# Fitting a nanobody to a helical protein surface

A site that mixes hydrophobic and charged side chains poses a double problem: a binder has to cover the nonpolar surface while leaving each polar group with a partner or with access to water. The target here, an antibiotic biosynthesis monooxygenase family protein from Tahibacter, presents such a site, built mostly from helices.

Target sequence: MSADGEIHITIWEFQVPEEHREAFEKHYGPNGTWAALFRRGEGHLGTSLLRNTDAPGRYFTIDRWQSESHYAAFRQAYATQYQAIDQICEELTAGEHHIGTFIDIQ

The binder is a nanobody of 116 residues, whose framework supports three variable loops, CDR1, CDR2 and CDR3.

Starting sequence: EVQLVESGGGLVQAGGSLRLSCAASGSISSDGMMGWYRQAPGKQRVVVASIMDGGPILYSNSVKGRFTISRDNAKNTVYLQMNSLKPEDTAVYYCWLHEGGNLDYWGQGTQVTVSS

This is the structural model for those sequences.
């Protein structure tokens, strides 16, 4: 099944005020709150948090899923948990921008 | 089926403390996320704090540093220690449990009133 071999990647960009960066990294990192939620979803492959070395306070998250279908199923099954975390975590950021969704080309 | 029972609300002067408890009956799945919402008069219900296995404890900015959530897994009980209470903390506090498959459970609510 070709769809199962197409790694689905979501990327977000964040602007984080200096006073919130420690908490943001705690919650958005690979051992943080979001990663803990995502691991409940079948097909989650991992979370990366990238800090921009040229622009402190700018971050990317990269989330990898076995397929788009796995990601969609997760979003349906854990919607209320997602919303609860998002409500609080939005307080940490000055801006959030969905960069896009991608297929990992092999 | 899960039933949530809150206790510990009441009237307290500003600067005071209260401790809320929420005991869960029944079986809680390992993917459950527990915590507290509050609803002030005329406002929407908002998340205050949450706790789940494998992740950090999460607090809203309005309570961080003043409130502490904890869990006693042996008793299936979640606690909210509320210190340095302010009149703006006046609300009905609800214990909640969110499980996979959008299974959501709420307590009856406990009133917290902080007088100035």
């Amino acid at each position: 099944m070709s769809a199962d071999g197409e790694i689905h990647i979501t990327i977000w960009e964040f602007q984080v005020p200096e006073e919130h960066r420690e908490a943001f990294e705690k919650h958005y990192g690979p051992n943080g709150t979001w990663a803990a939620l995502f691991r409940r979803g079948e097909g989650h492959l991992g979370t990366s948090l990238l800090r921009n070395t040229d622009a402190p306070g700018r971050y990317f998250t990269i989330d990898r899923w076995q397929s788009e279908s796995h990601y969609a199923a997760f979003r349906q099954a854990y919607a209320t948990q997602y919303q609860a975390i998002d409500q609080i975590c939005e307080e940490l950021t000055a801006g959030e921008h969905h960069i896009g969704t991608f297929i990992d080309i092999q | 089926e899960v039933q949530l029972v809150e206790s510990g609300g009441g009237l307290v002067q500003a600067g005071g403390s209260l401790r809320l408890s929420c005991a869960a009956s029944g079986s809680i799945s390992s993917d459950g996320m527990m915590g507290w919402y509050r609803q002030a008069p005329g406002k929407q219900r908002v998340v205050v704090a949450s706790i789940m296995d494998g992740g950090p404890i999460l607090y809203s900015n309005s309570v961080k540093g003043r409130f502490t959530i904890s869990r006693d897994n042996a008793k299936n009980t979640v606690y909210l220690q509320m210190n340095s209470l302010k009149p703006e903390d006046t609300a009905v506090y609800y214990c909640w449990l969110h499980e996979g498959g959008n299974l959501d459970y709420w307590g009856q609510g406990t009133q917290v009133t902080v007088s100035s």

Numbering runs sequentially along each chain and follows no antibody scheme. All structures and binding outcomes here are computed, and none is measured.

At the start, CDR1 meets target Arg40, Tyr78, Gln81 and Ile85. CDR2 spans target residues from Lys26 to Arg40 and also reaches target Ile85 and Ile88. CDR3 lies along target Gln76 to Gln81, while the framework touches target Ala84, Gln87, Ile88 and Glu91. Each variant is made from, and compared with, the best design so far, called the working design.

## The loops along the target helices

Binding after D31N+N102G is predicted to be stronger. In CDR1, Asn31 keeps the backbone hydrogen bond to target Arg40, but loses the aspartate's packing there and its hydrogen bond to target Tyr78. In CDR3, Gly102 gives up the asparagine's bonds to the target backbone. The nanobody shifts, bringing its Met33 against target Arg40 and Tyr78 and its Ser50 into a hydrogen bond with target Gln81. This reseating may outweigh the losses, and both substitutions carry forward.

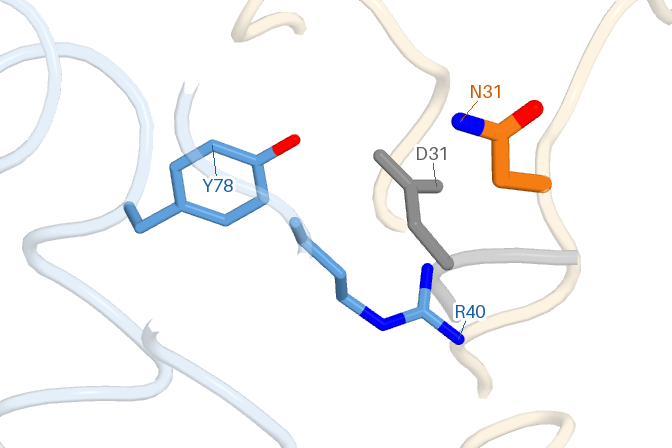
D31N beside target Arg40 and Tyr78, with the old side chain gray, the new one orange and target residues blue. Dashes in these pictures mark polar contacts in a single prediction; the discussion ignores those that don't recur across predictions.

Here L58T+G102S+D104G sharply lowers predicted binding. In the working design, Leu58 of CDR2 rests on target Thr33 and Ile85, and Asp104 of CDR3 hydrogen-bonds to target Thr80. The variant cannot be placed reliably on the target. Shrinking a hydrophobic contact while removing a polar one is a plausible cause, but the effects cannot be separated.

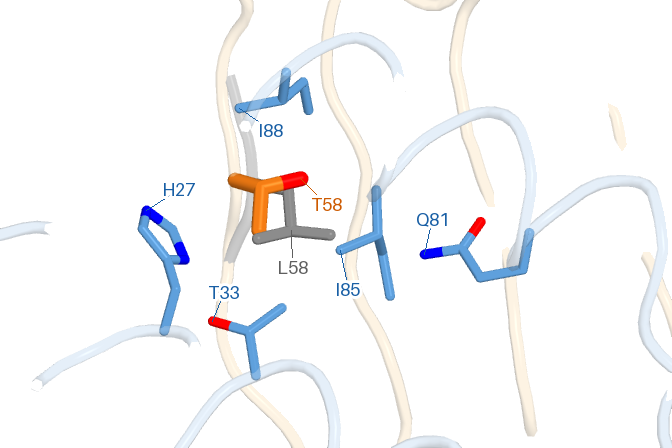
L58T, overlaid on the earlier pose, among target His27, Thr33, Ile85 and Ile88.

Computed affinity after G32A+E99Q+G101Y stands above that of the working design. Binder positions 32 and 99 make no lasting contact before or after. Gly101 of CDR3 has none either, whereas the tyrosine lies against target Gly41, Ala73, Ala77 and Tyr78 and hydrogen-bonds to the backbone of target Glu42. A ring that covers surface and also offers a hydroxyl is the likeliest explanation, although it is not tested alone. All three substitutions join the working design.

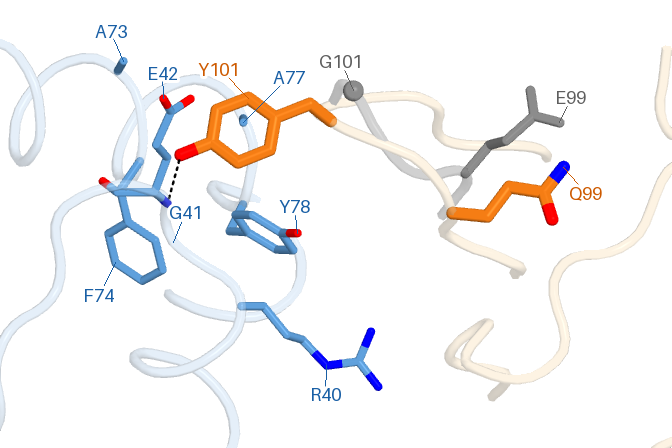
G101Y and E99Q with target Arg40, Gly41, Glu42, Ala73, Ala77 and Tyr78.

## CDR2 and the CDR3 residues facing target Thr80

The D53N+H98D variant is likely to bind the target about as well as the working design. Asn53 of CDR2 gains a backbone hydrogen bond to target Arg40. In CDR3, His98 leans on target Tyr78, while its replacement hydrogen-bonds to target Thr80 and Gln81. Binder Met33, however, leaves target Leu37, Arg40 and Tyr78. Polar gains may simply balance lost packing, and the pair is not adopted.

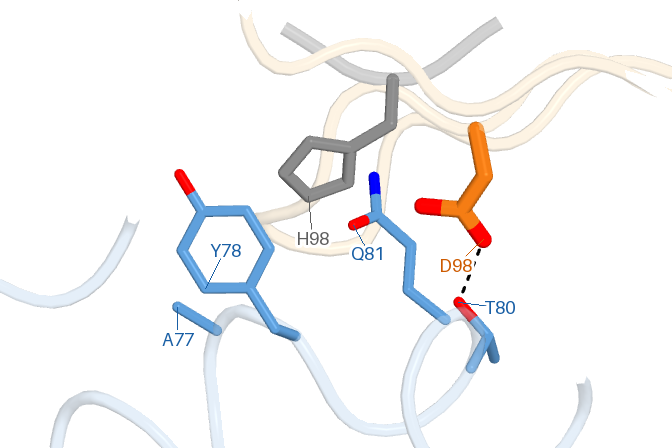
H98D beside target Ala77, Tyr78, Thr80 and Gln81.

In the I57P+D104E variant, the binder's modelled hold on the target is far weaker. Pro57 of CDR2 only grazes target His27, where the isoleucine has no stable contact. The longer Glu104 of the binder loses the hydrogen bond to target Thr80, and binder Met33 again leaves target Leu37, Arg40 and Tyr78. These losses may go uncompensated here, though they hardly explain so large a drop. The working design stays as it is.

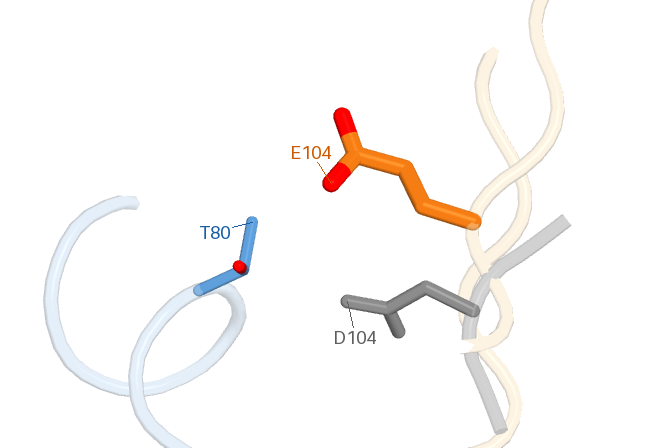
D104E next to target Thr80.

Binding after D53N+I57P+H98D is expected to be about the same. Binder Asn53 again bonds to target Arg40, and binder Asp98 trades the histidine's contact with target Tyr78 for hydrogen bonds and packing at target Gln81. Since D53N+H98D gives the same outcome, the proline appears harmless in this background. Nothing is carried forward.

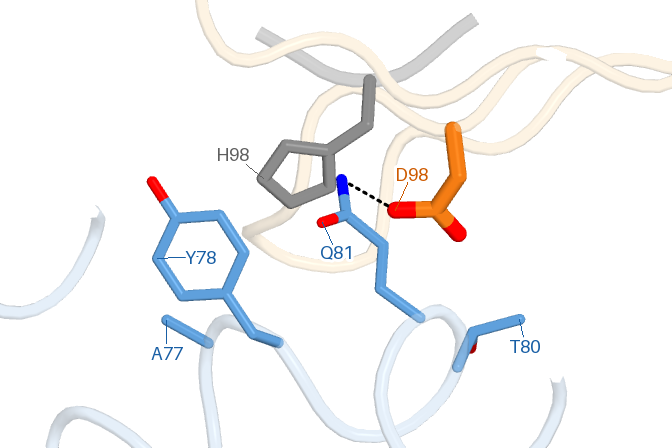
H98D with target Ala77, Tyr78, Thr80 and Gln81 around it.

Here L58P+Y59E greatly lowers computed binding. Beforehand, binder Leu58 sits against target Ile85 and Ile88, with its neighbor Tyr59 just reaching the latter. Afterward, no dependable bound arrangement emerges. Proline removes both the leucine's reach and a backbone NH, and glutamate brings charge toward a nonpolar patch, so either could be responsible. Both are dropped.

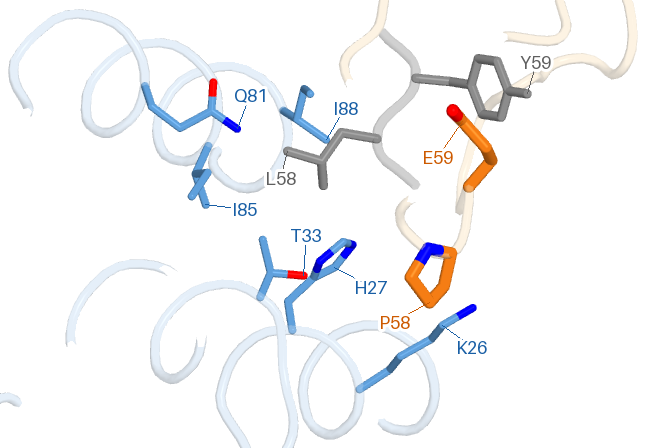
L58P and Y59E, overlaid on the earlier pose, near target His27, Thr33, Ile85 and Ile88.

Predicted affinity after D53N+G55A+H98D+D104E stands above that of the working design. In CDR2, Asn53 stays at the margin of the interface, while Ala55 adds a methyl group and packs against target Thr33. In CDR3, Asp98 contacts target Thr80 and hydrogen-bonds to target Gln81, and Glu104 rests on that same threonine in place of the aspartate's hydrogen bond. Binder Asn31 gains bonds to target Tyr78 and Gln81, while binder Met33 loses packing.

Because D53N+H98D alone changes little, the gain seems to need G55A, D104E or both. Yet D104E also appears in a much poorer variant, so its effect may depend on its neighbors. All four substitutions enter the working design.

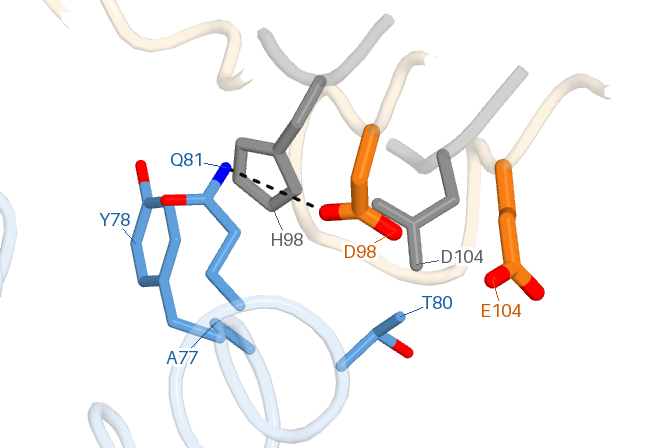
H98D and D104E against target Ala77, Tyr78, Thr80 and Gln81.

## CDR3 near target Tyr78 and Gln81

The W96Y+G100D variant is predicted to bind the target far less avidly than the working design. Binder Trp96 covers target Thr80 and Ala84, whereas the smaller tyrosine engages target Gln81. Binder Asp100 forms a salt bridge with target Arg40, but binder Asn31 loses its packing on that arginine and its bonds to target Tyr78 and Gln81. A new salt bridge need not repay the contacts lost alongside it. The variant is set aside.

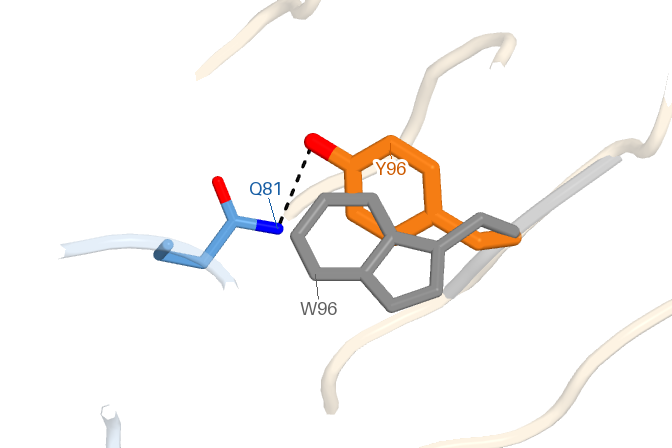
W96Y beside target Gln81, with the old binder overlaid on the new pose.

In the Y59H+G100D variant, the binder's predicted hold is much weaker. Binder position 59 remains peripheral. Binder Asp100 now hydrogen-bonds to target Tyr78, which the glycine only skims, and binder Asn31 again loses its bonds to target Tyr78 and Gln81. Two large losses sharing G100D suggest that this position needs glycine's flexibility or tolerates charge poorly, although neither isolates it. The working design is retained.

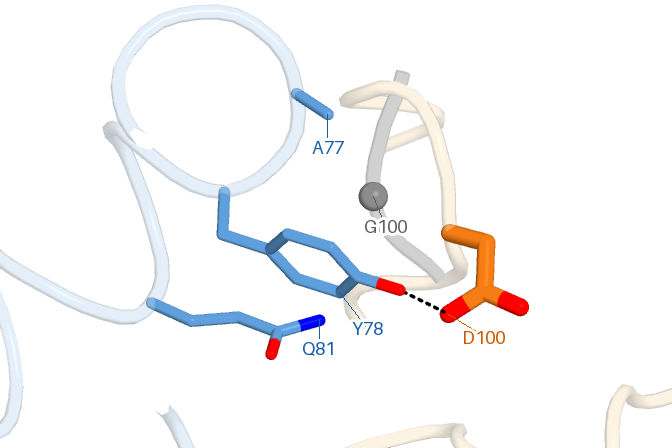
G100D among target Ala77, Tyr78 and Gln81.

## Across the face, from target Arg40 to Ile88

Binding after N31D+M33I is predicted to be essentially unchanged. Binder Asp31 keeps the backbone bond to target Arg40 and adds a salt bridge, but gives up the bonds to target Tyr78 and Gln81. Binder Ile33 retains the methionine's contact with target Gln81 and exchanges target Ile85 for target Arg40 and Tyr78. The trade appears even, and it is not adopted.

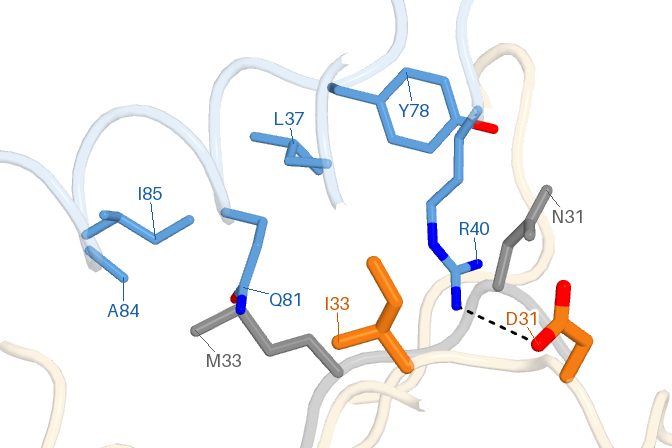
M33I and N31D with target Leu37, Arg40, Tyr78, Gln81 and Ile85.

Here N53D+L58I+Q99A lowers modelled binding. Binder positions 53 and 99 make only glancing contacts in either form. Binder Leu58 bridges target His27 and Thr33 on one side and target Ile85 and Ile88 on the other, but isoleucine keeps only the second pair. Branching closer to the backbone may cost that span even though hydrophobicity is preserved. These substitutions are discarded.

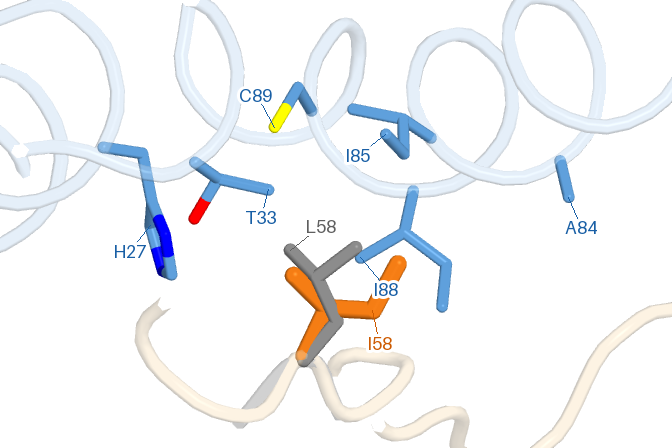
L58I among target His27, Thr33, Ile85 and Ile88.

Expected affinity after N31L+I57P+Q99L stands about level with that of the working design. Binder Leu31 loses the bonds to target Tyr78 and Gln81 but preserves both packing and the backbone bond at target Arg40. Binder positions 57 and 99 stay on the fringe. The lost bonds therefore seem dispensable here, which cautions against blaming the G100D results on them alone. The working design does not change.

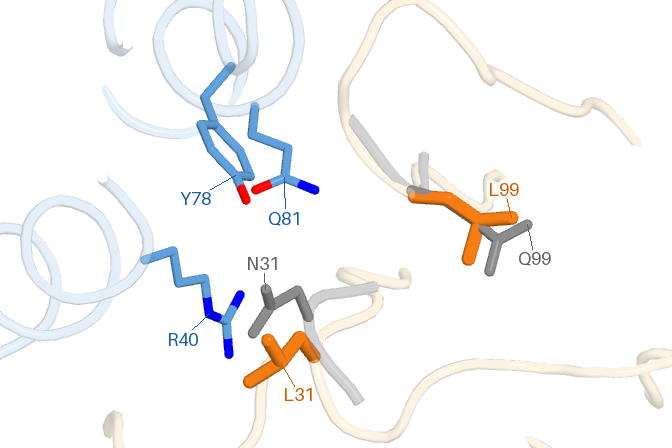
N31L and Q99L near target Arg40, Tyr78 and Gln81.

The N31S+D98E+Q99T+Y101W variant is expected to bind less avidly than the working design. Binder Ser31 keeps only the backbone bond to target Arg40, and binder Thr99 makes no sustained contact. Binder Glu98, one methylene longer than aspartate, abandons target Thr80 and Gln81 for target Tyr78 and a salt bridge to target Arg40. Binder Trp101 loses the tyrosine's hold on target Ala77 and merely brushes target Tyr78. The larger side chains may fit CDR3 less well, and none of the four is kept.

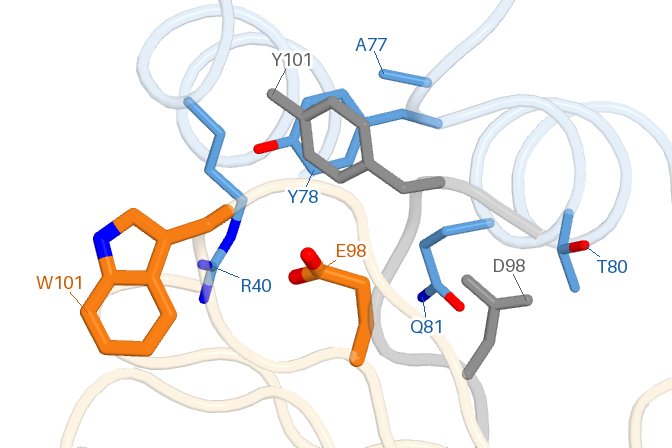
D98E and Y101W with target Arg40, Ala77, Tyr78, Thr80 and Gln81.

In the G54S+L58M+D98H variant, the computed hold on the target is far weaker. No trustworthy complex results, so only the old contacts offer clues. Serine adds bulk near target Ala36 and Arg39, flexible methionine replaces the bridging leucine, and histidine removes the aspartate that engages target Gln81. Earlier working designs accommodate His98, so suspicion leans toward the CDR2 substitutions or the combination. The variant is rejected.

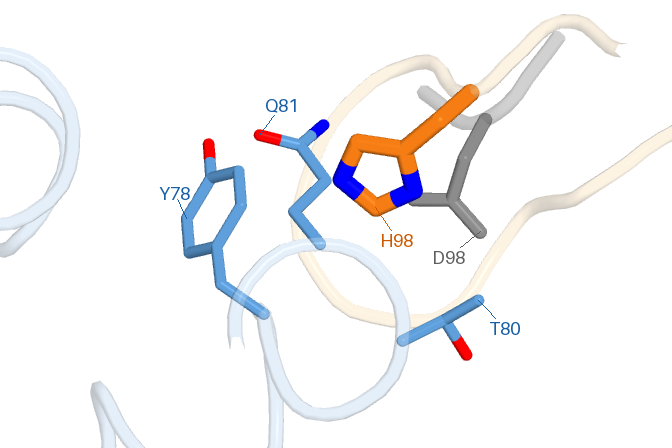
D98H, overlaid on the earlier pose, beside target Tyr78, Thr80 and Gln81.

Binding after N31A+I57A+L58N+Y101H is predicted to be much weaker. Again the nanobody's placement is uncertain. The alanines trim side chains near target Arg40 and His27, binder Asn58 would face target Ile85 and Ile88 with a polar amide, and binder His101 offers target Ala77 and Tyr78 a smaller ring. Lost nonpolar contact at several points is a reasonable inference, and the working design stands.

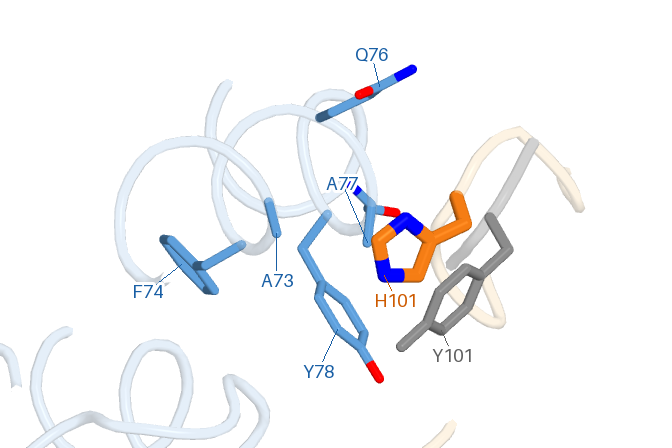
Y101H, overlaid on the earlier pose, near target Ala73, Phe74, Gln76, Ala77 and Tyr78.

## The interface as a whole

The best design overall carries D31N+G32A+D53N+G55A+H98D+E99Q+G101Y+N102G+D104E. It is predicted to bind far better than the starting nanobody, and its interface is modelled with confidence.

Final sequence: EVQLVESGGGLVQAGGSLRLSCAASGSISSNAMMGWYRQAPGKQRVVVASIMNGAPILYSNSVKGRFTISRDNAKNTVYLQMNSLKPEDTAVYYCWLDQGYGLEYWGQGTQVTVSS

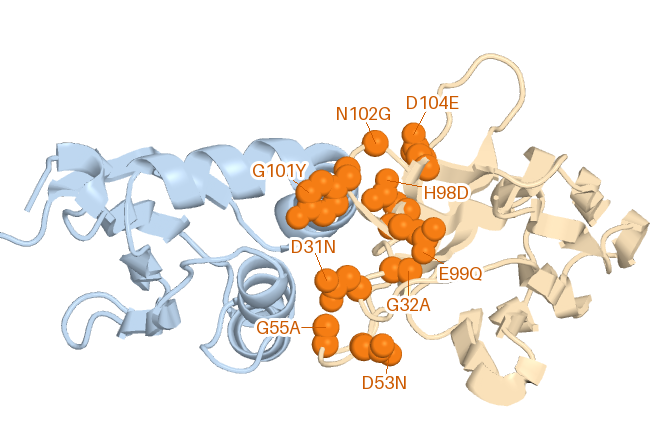
The final complex, with the target pale blue, the binder pale orange and side chains that differ from the start as orange spheres.

The predictions favor a hydrophobic CDR2 surface, with Met52, Ala55, Pro56 and Leu58 gathered around target Thr33. Leucine at binder position 58 also reaches target His27, Ile85 and Ile88, and every variant replacing it fares worse, though always alongside other substitutions. Framework Val47 and Asn61 extend the contact to target Gln87, Ile88 and Glu91.

In CDR3, the favored combination places Tyr101 against target Ala77 and Tyr78, Trp96 over target Thr80 and Ala84, the short Asp98 at target Gln81 and Glu104 beside target Thr80. CDR1 appears more forgiving: asparagine, aspartate and leucine at position 31 all keep the backbone bond to target Arg40, and position 33 accepts methionine or isoleucine.

The predictions argue against polar or differently shaped replacements for binder Leu58, against aspartate at binder position 100 and, more tentatively, against enlarging binder residues 98 and 101. They give no reason to pursue a salt bridge to target Arg40, since no variant that forms one improves on the working design.